# Nanobody binding to an archaeal AtuA-like ferredoxin-fold domain

This site asks a binder to cover hydrophobic side chains while also satisfying the polar groups beside them. Tryptophan, valine and isoleucine lie next to lysines and the exposed backbone of a loop, and burying such polar groups without a partner usually costs energy. The target is an AtuA-like ferredoxin-fold domain-containing protein from Archaea, and the binder is a 120-residue nanobody.

Target sequence: MDNISIKLSELVHGRSGDKGDKINIALICHKRQWLPLLESVITPELLAKWFKGWSEGPFEVFPVCGVGAVNCLIHNVLQGGGTVSKRIDAQGKAVGQVLLGVEIAIDSKLAKRVGFDPSLL

Starting nanobody: QVQLQESGGGLVQAGGSLRLSCAASGSNLMIQLVDWDRQAPGKQRELVATIKMFGKTKYADSVKGRFTISRDNAKNTVYLQMNSLKPEDTAVYYCNAYILGQRVGPADYWGQGTQVTVSS

Computed backbone of the complex, before any changes:
């Protein structure tokens, strides 16, 4: 079992927004054929871990095959207090930009299958 | 590696105030959840206050109305403002932060603790 650690930005461009008590994060593969690799990593379980301090859920992932993206939806982020802040970190970046620096583990066999070459990073 | 640095403890007279700080080192961090705990000699560690990403807070009954937890995301820092301090507040105060950060998935981090001593 060969997992390789990469930065999320090696697979995707990220955009995020909020609407009411929800946050939407779109992760858009640089190459559409990488979508199965992205789907293998971005799951509701991963989102629950990543956003534990944002909400109790639910966390949803919706593939958008025609674009090569996943849409992530984090529900109930206000939990009866506060407002969604656009400043997520010290540099004032939106969540879609902060996530691009997070490292993820990918399966090297699946990466080869979809044509993702981590040696070119 | 992410590190938490607590500061602001010390000796204060009853009725006085202190502000504790918990600063996370690094860039590209999301500080998801911060708890302040305290432990007095011979007692169990207790949760004092919690703040979530978007500002929801929770306080122990013993400190409600006297302590206020807040966060400054521009500085990667969480504060505990402690007013109307009592000798019973004497303890080592610890911050515990759940952080999604560089090179690692989300994890809990702990500070070394800062001593607060309230004299009568």
């Amino acid at each position: 079992m060969d997992n390789i650690s990469i930065k999320l930005s090696e697979l995707v461009h990220g955009r995020s927004g909020d609407k009411g008590d929800k946050i939407n994060i779109a992760l858009i593969c640089h190459k559409r054929q990488w979508l199965p690799l992205l789907e293998s990593v971005i799951t509701p379980e991963l989102l629950a871990k990543w956003f534990k301090g944002w909400s109790e859920g639910p966390f949803e992932v919706f593939p958008v095959c025609g674009v090569g993206a996943v849409n992530c939806l984090i529900h109930n982020v206000l939990q009866g207090g506060g407002t969604v802040s656009k400043r997520i970190d010290a540099q004032g970046k939106a969540v879609g930009q902060v996530l691009l620096g997070v490292e993820i583990a990918i399966d090297s066999k699946l990466a080869k299958r979809v044509g993702f070459d981590p040696s070119l990073l | 590696q992410v590190q938490l640095q607590e500061s602001g403890g010390g000796l204060v007279q009853a009725g006085g105030s202190l502000r504790l700080s918990c600063a996370a080192s690094g860039s590209n961090l999301m500080i998801q959840l911060v708890d302040w705990d305290r432990q007095a000699p011979g007692k169990q560690r207790e949760l004092v206050a919690t703040i979530k990403m978007f500002g929801k807070t929770k306080y122990a009954d013993s400190v409600k109305g006297r302590f206020t937890i807040s966060r400054d995301n521009a500085k990667n820092t969480v504060y505990l403002q402690m007013n109307s301090l009592k000798p019973e507040d004497t303890a080592v105060y610890y911050c515990n932060a759940y952080i999604l950060g560089q090179r690692v998935g989300p994890a809990d981090y702990w500070g070394q603790g800062t001593q607060v001593t309230v004299s009568s």

All structures and changes in binding described here are computational predictions, with no measurements behind them. Residues are numbered sequentially along each chain, not by an antibody scheme. Each trial edits the parent sequence, meaning the best design up to that point.

In the starting complex, CDR1 lies across the target's Val95 and Val98 and reaches Trp54. CDR2 meets the target's Gly53, Trp54 and Ile88, while CDR3 rests against its Lys49, Trp50 and Lys52.

## The hydrophobic face

Trial 1 makes F54L in CDR2, and predicted affinity falls. The binder's Phe54 packs against the target's Ile23, Trp54, Val77, Val84, Ser85 and Ile88. Leucine is also hydrophobic, but it is smaller and lacks the flat ring, so it may cover this patch less well. The variant cannot be placed reliably on the target, which leaves its contacts unknown. Phe54 stays.

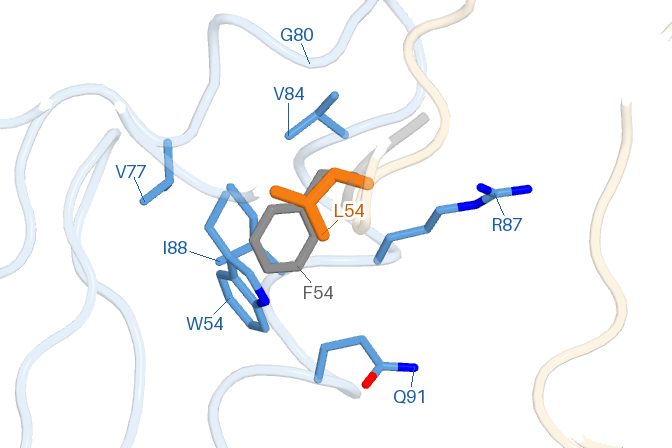
F54L near the target's Trp54, Val77 and Ile88, with the old side chain in gray, the new one in orange and target residues in blue. Each close-up shows one of several predicted models, with close polar atoms joined by dashes; the text goes by what most predictions agree on, which may be fewer bonds.

With L100R in CDR3, trial 2 is expected to give a much weaker binder. The binder's Leu100 sits against the target's Trp50 and Val102, a nonpolar setting that suits a branched hydrocarbon. No dependable binding geometry emerges for the arginine variant. A likely reason for the loss is that its charged group would have to shed water with little in return. Leucine is retained.

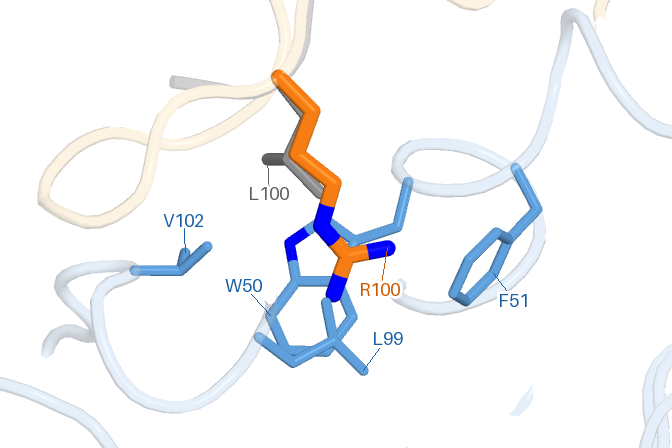
L100R, overlaid on the parent's pose, beside the target's Trp50, Phe51, Leu99 and Val102.

Predicted affinity is lower with N28I, the CDR1 edit in trial 3. The binder's Asn28 rests on the target's Val98, which might seem to invite a hydrophobic replacement. The variant's placement is too uncertain to show what goes wrong, though a β-branched residue may disturb a loop shape that asparagine allows. The parent sequence is unchanged.

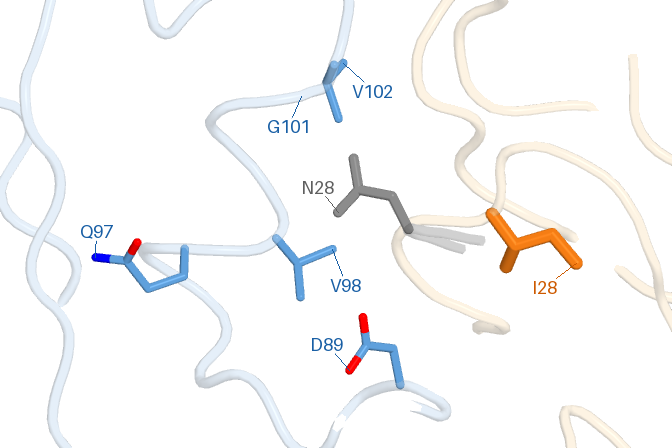
N28I, overlaid on the parent's pose, near the target's Gln97, Val98, Gly101 and Val102.

## CDR3 and the site's edges

Trial 4 introduces Q102E, and predicted affinity rises. The binder's Gln102 has no persistent contact, whereas Glu102 packs against the target's Gly101. Other loops gain packing too: the binder's Met30 on the target's Ala94, Gln32 on Trp54, and Met53 on Gln91. The new negative charge may suit the nearby target Lys7, and the scattered gains suggest that the whole nanobody sits more closely. Q102E enters the parent sequence.

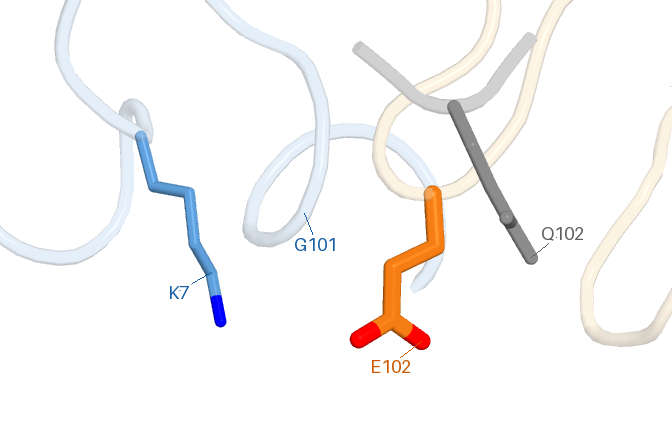
Q102E with the target's Lys7 and Gly101.

Y98Q, in trial 5, lowers predicted affinity sharply. The binder's Tyr98 hydrogen-bonds to the backbone of the target's Lys49 and packs against both Lys49 and Lys52. A tyrosine ring can lie along the hydrocarbon part of a lysine while holding its hydroxyl in a fixed direction. Glutamine can form hydrogen bonds but offers no such rigid surface, which may explain the loss, although the variant has no trustworthy pose to inspect. Tyr98 is kept.

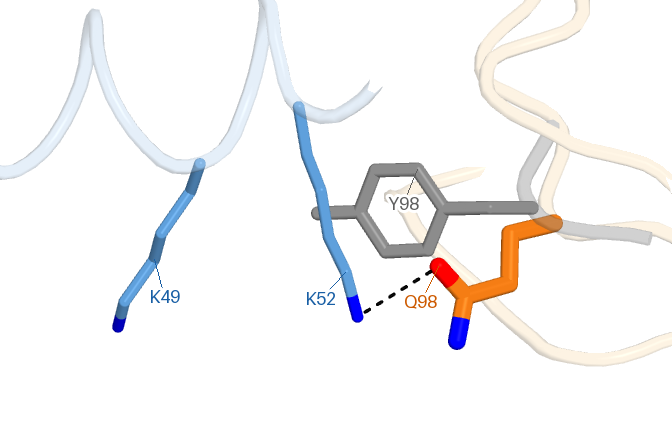
Y98Q beside the target's Lys49 and Lys52.

## Around the target's Trp54

Trial 6 repeats F54L, now alongside Glu102, and predicted affinity is about the same. In this parent, the binder's Phe54 touches the target's Trp54, Val77, Arg87, Ile88 and Gln91, while Leu54 keeps only Ile88. The binder's Gln32 trades its hydrogen bond to Trp54 for one to the target's Gly53 backbone, and also packs there. The binder's Met30 leaves Ala94, and the salt bridge from its Lys52 to the target's Glu56 disappears.

These contacts do not readily explain an even result. Together with trial 1, it suggests that the value of the ring depends on the rest of the interface. Phe54 remains in the parent sequence.

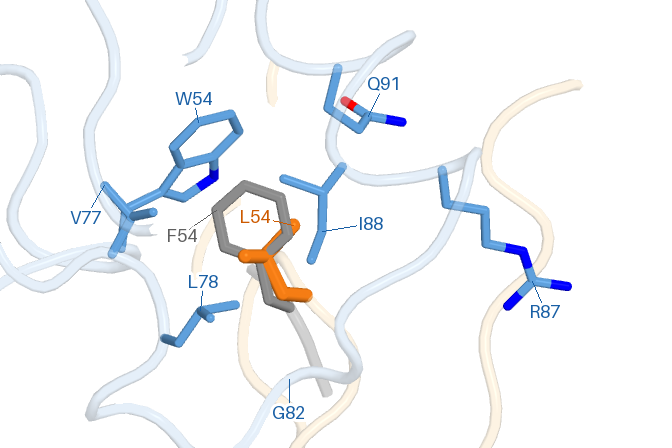
F54L in the Glu102 background, with the target's Trp54, Val77, Arg87, Ile88 and Gln91.

Q32N in CDR1 gives trial 7 a higher predicted affinity. The binder's Gln32 hydrogen-bonds to the target's Trp50 backbone and to Trp54, on which it also packs. Asn32 preserves all of this and adds a hydrogen bond to the backbone of the target's Lys52. Being a methylene shorter, it probably holds its amide at a better distance from the loop and has less freedom to lose on binding. Elsewhere, the binder's Met30 swaps the target's Ala94 for Phe51, Leu100 leaves Leu99, and Pro106 leaves Trp50. Q32N is carried forward.

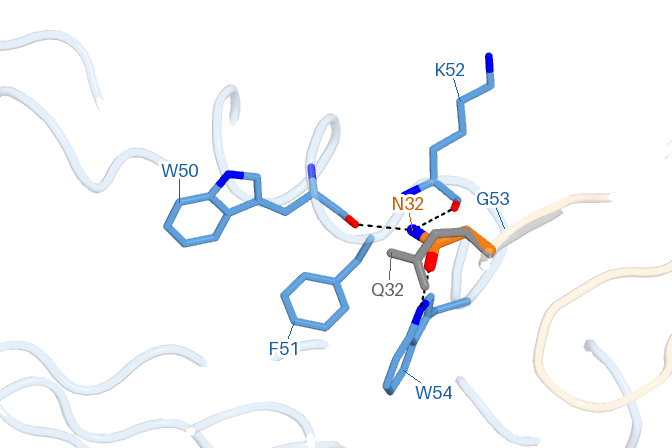
Q32N against the target segment from Trp50 to Trp54.

## CDR3 along the helices

Trial 8 makes G101A, and the result is expected to be a stronger binder. The binder's Gly101 only grazes the target's Val98, Gly101 and Val102, and Ala101 likewise just brushes the valines. Direct contact therefore explains little. Replacing glycine restricts the backbone, so the edit may help CDR3 hold its bound shape.

The surroundings shift as well. The binder's Met30 moves from the target's Phe51 to Gln91 and Ala94, and Leu100 regains Leu99. Its Phe54 loses the target's Arg87, and Glu102 loses a salt bridge with Lys7 that is present in the parent. Ala101 joins the parent sequence.

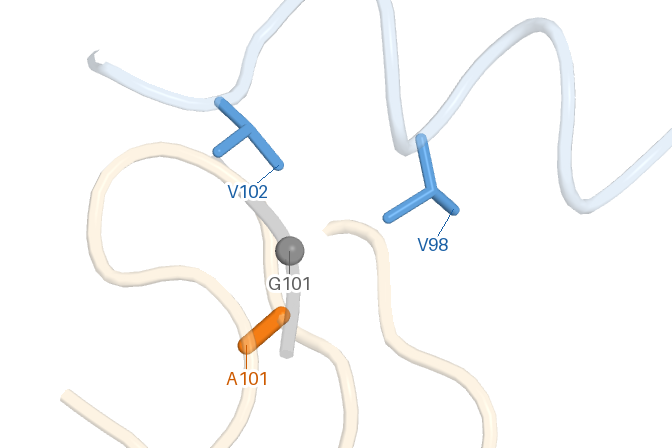
G101A near the target's Val98 and Val102.

Predicted affinity drops steeply in trial 9, with Y98R. The binder's Tyr98 bonds to the target's Lys49 backbone and packs on Lys52, but Arg98 hardly reaches either. Beyond giving up the ring and the hydrogen bond, it brings a positive charge near both lysines, which plausibly adds repulsion. The edit is discarded.

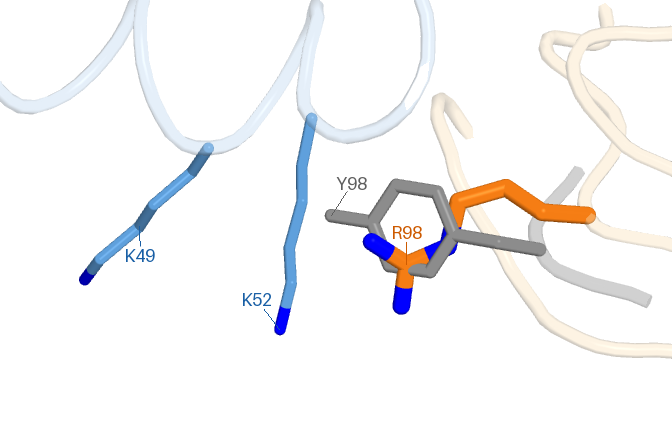
Y98R beside the target's Lys49 and Lys52.

A101S leaves predicted affinity essentially unchanged in trial 10. Like alanine, the binder's Ser101 makes only glancing contact with the target's Val98 and Val102, and its hydroxyl finds no partner on the target. This fits the idea that the position works through loop shape, since either residue is more constrained than glycine. Alanine stays.

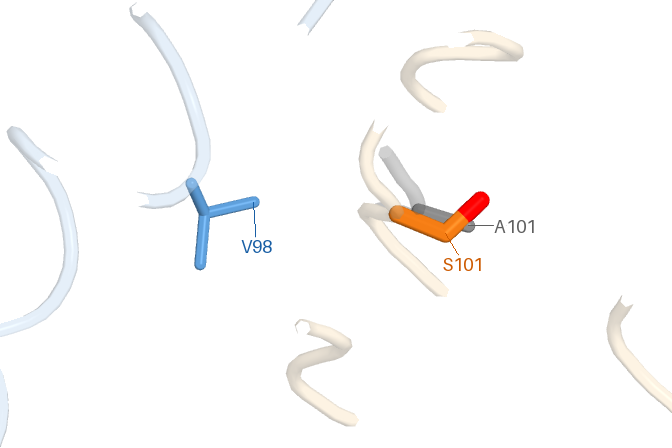
A101S near the target's Val98.

## CDR1 from the helix to the loop

In trial 11, L29F makes no appreciable difference to predicted affinity. The binder's Leu29 skims the target's Val98, and the larger Phe29 does no more. The binder's Lys52 picks up packing on the target's Gly53, without evident benefit. Position 29 seems too peripheral for extra bulk to be useful, and leucine is kept.

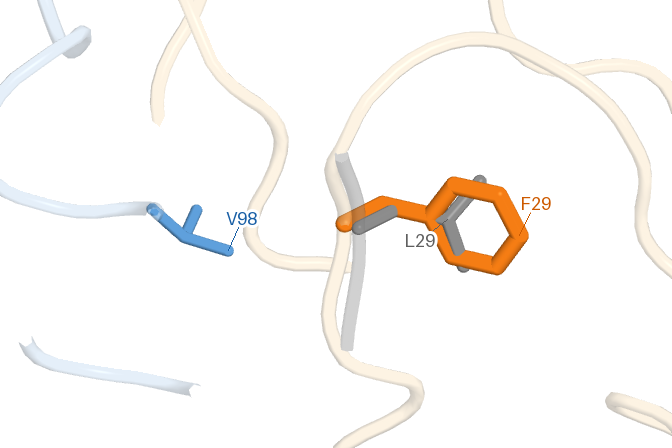
L29F near the target's Val98.

Predicted affinity also holds steady with M30I in trial 12. The binder's Met30 lies on the target's Trp54, Gln91, Ala94, Val95 and Val98. Ile30 maintains this packing except at Gln91. The patch appears to accept either a flexible or a branched hydrophobic side chain, provided its nonpolar part is covered. The parent sequence keeps methionine.

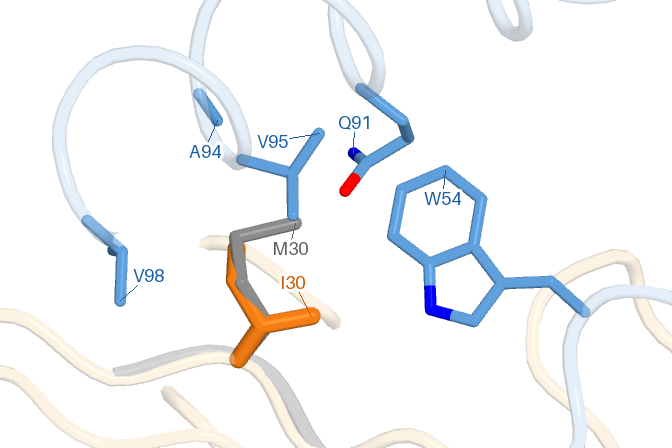
M30I among the target's Trp54, Gln91, Ala94, Val95 and Val98.

Trial 13 reverses an earlier edit with N32Q, and predicted affinity falls. The binder's Gln32 still bonds to the target's Trp50 backbone and Trp54, and still packs on Trp54, but the hydrogen bond to the Lys52 backbone is gone. New packing of the binder's Leu100 on the target's Val98 does not make up for the change. This mirrors trial 7 and strengthens the inference that amide reach matters here. Asn32 stays.

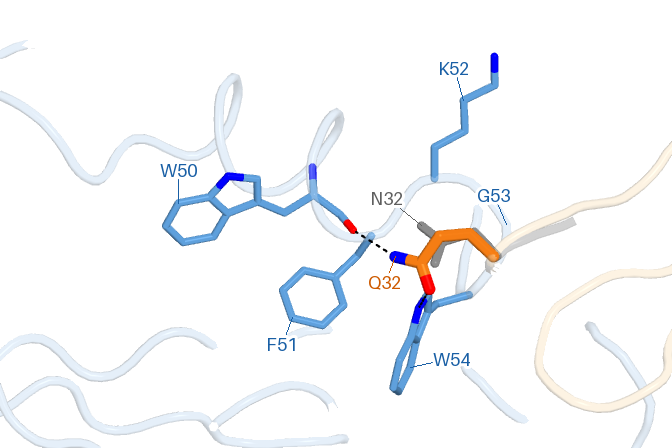
N32Q against the target segment from Trp50 to Trp54.

## Beside the target's Lys52

L33K, in trial 14, yields a predicted affinity similar to the parent's. The binder's Leu33 lightly touches the target's Lys52 and Gly53, and Lys33 only brushes Gly53. The charged tip can probably stay in water, which would explain why it is tolerated so near a target lysine. The edit is not adopted.

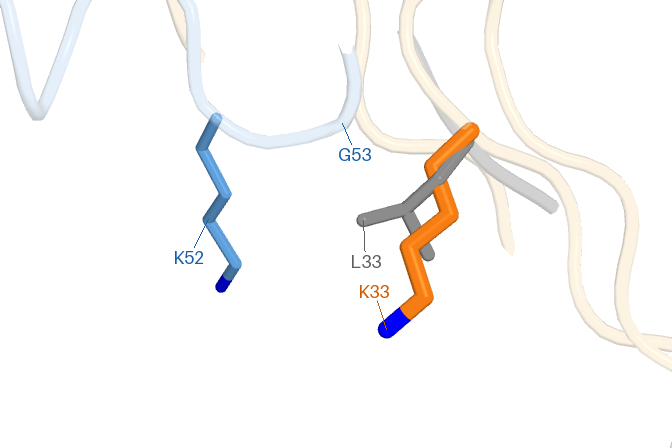
L33K near the target's Lys52 and Gly53.

With Y98S, trial 15 has a far lower predicted affinity. The binder's Ser98 packs on and hydrogen-bonds to the target's Lys52, but tyrosine's bond to the Lys49 backbone is lost. The binder's Asp108 gains a salt bridge with the target's Lys52, and Leu100 gains packing on Val98, yet these do not compensate. As with glutamine and arginine, the likely shortfall is the missing ring and the hydroxyl it positions. Tyr98 is retained.

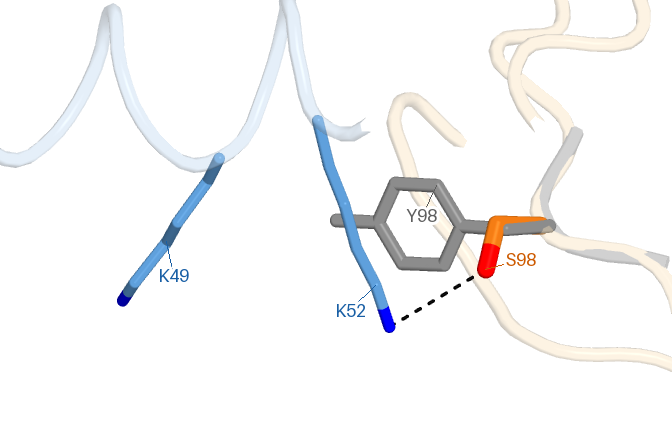
Y98S beside the target's Lys49 and Lys52.

## What the target asks of a binder

The best design overall is the one from trial 8, carrying Q32N/G101A/Q102E. Its predicted affinity is much higher than that of the starting nanobody, and its interface is modelled with confidence.

Final nanobody: QVQLQESGGGLVQAGGSLRLSCAASGSNLMINLVDWDRQAPGKQRELVATIKMFGKTKYADSVKGRFTISRDNAKNTVYLQMNSLKPEDTAVYYCNAYILAERVGPADYWGQGTQVTVSS

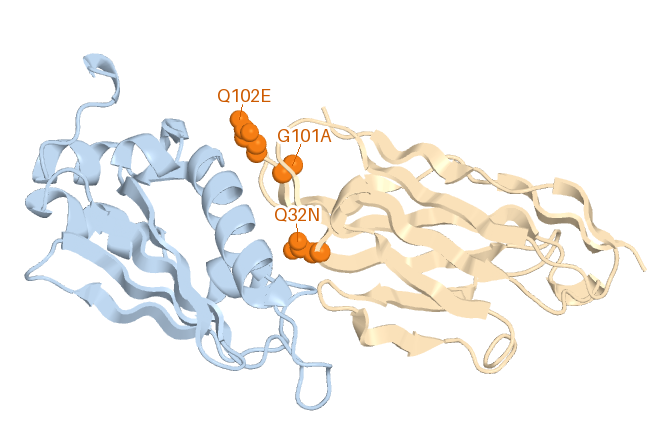
The final complex, with the target in pale blue, the binder in pale orange and the side chains that differ from the start as orange spheres.

The predictions favor precisely placed polar groups along the target's Lys49 to Trp54 segment. The binder's Tyr98 supplies a ring against Lys52 and a hydrogen bond to the Lys49 backbone, while the short amide of Asn32 engages Trp54 and the backbone of Trp50 and Lys52. Backbone pairing of the binder's Met53 with the target's Gly53, and of Arg103 with Gly101 and Glu103, also features in the final model, as does the salt bridge from the binder's Lys52 to Glu56. None of those pairing residues is varied in the trials.

On the nonpolar face, the predictions favor methionine or isoleucine at binder position 30 and leucine at 100. Phenylalanine is the safer choice at 54, although leucine matches it in one background. In CDR3, they prefer alanine or serine to glycine at 101, and glutamate to glutamine at 102. Positions 29 and 33 tolerate the replacements tried but gain nothing from them.

The predictions argue most strongly against replacing the binder's Tyr98 or putting arginine at 100, and also against isoleucine at 28 and the longer amide at 32.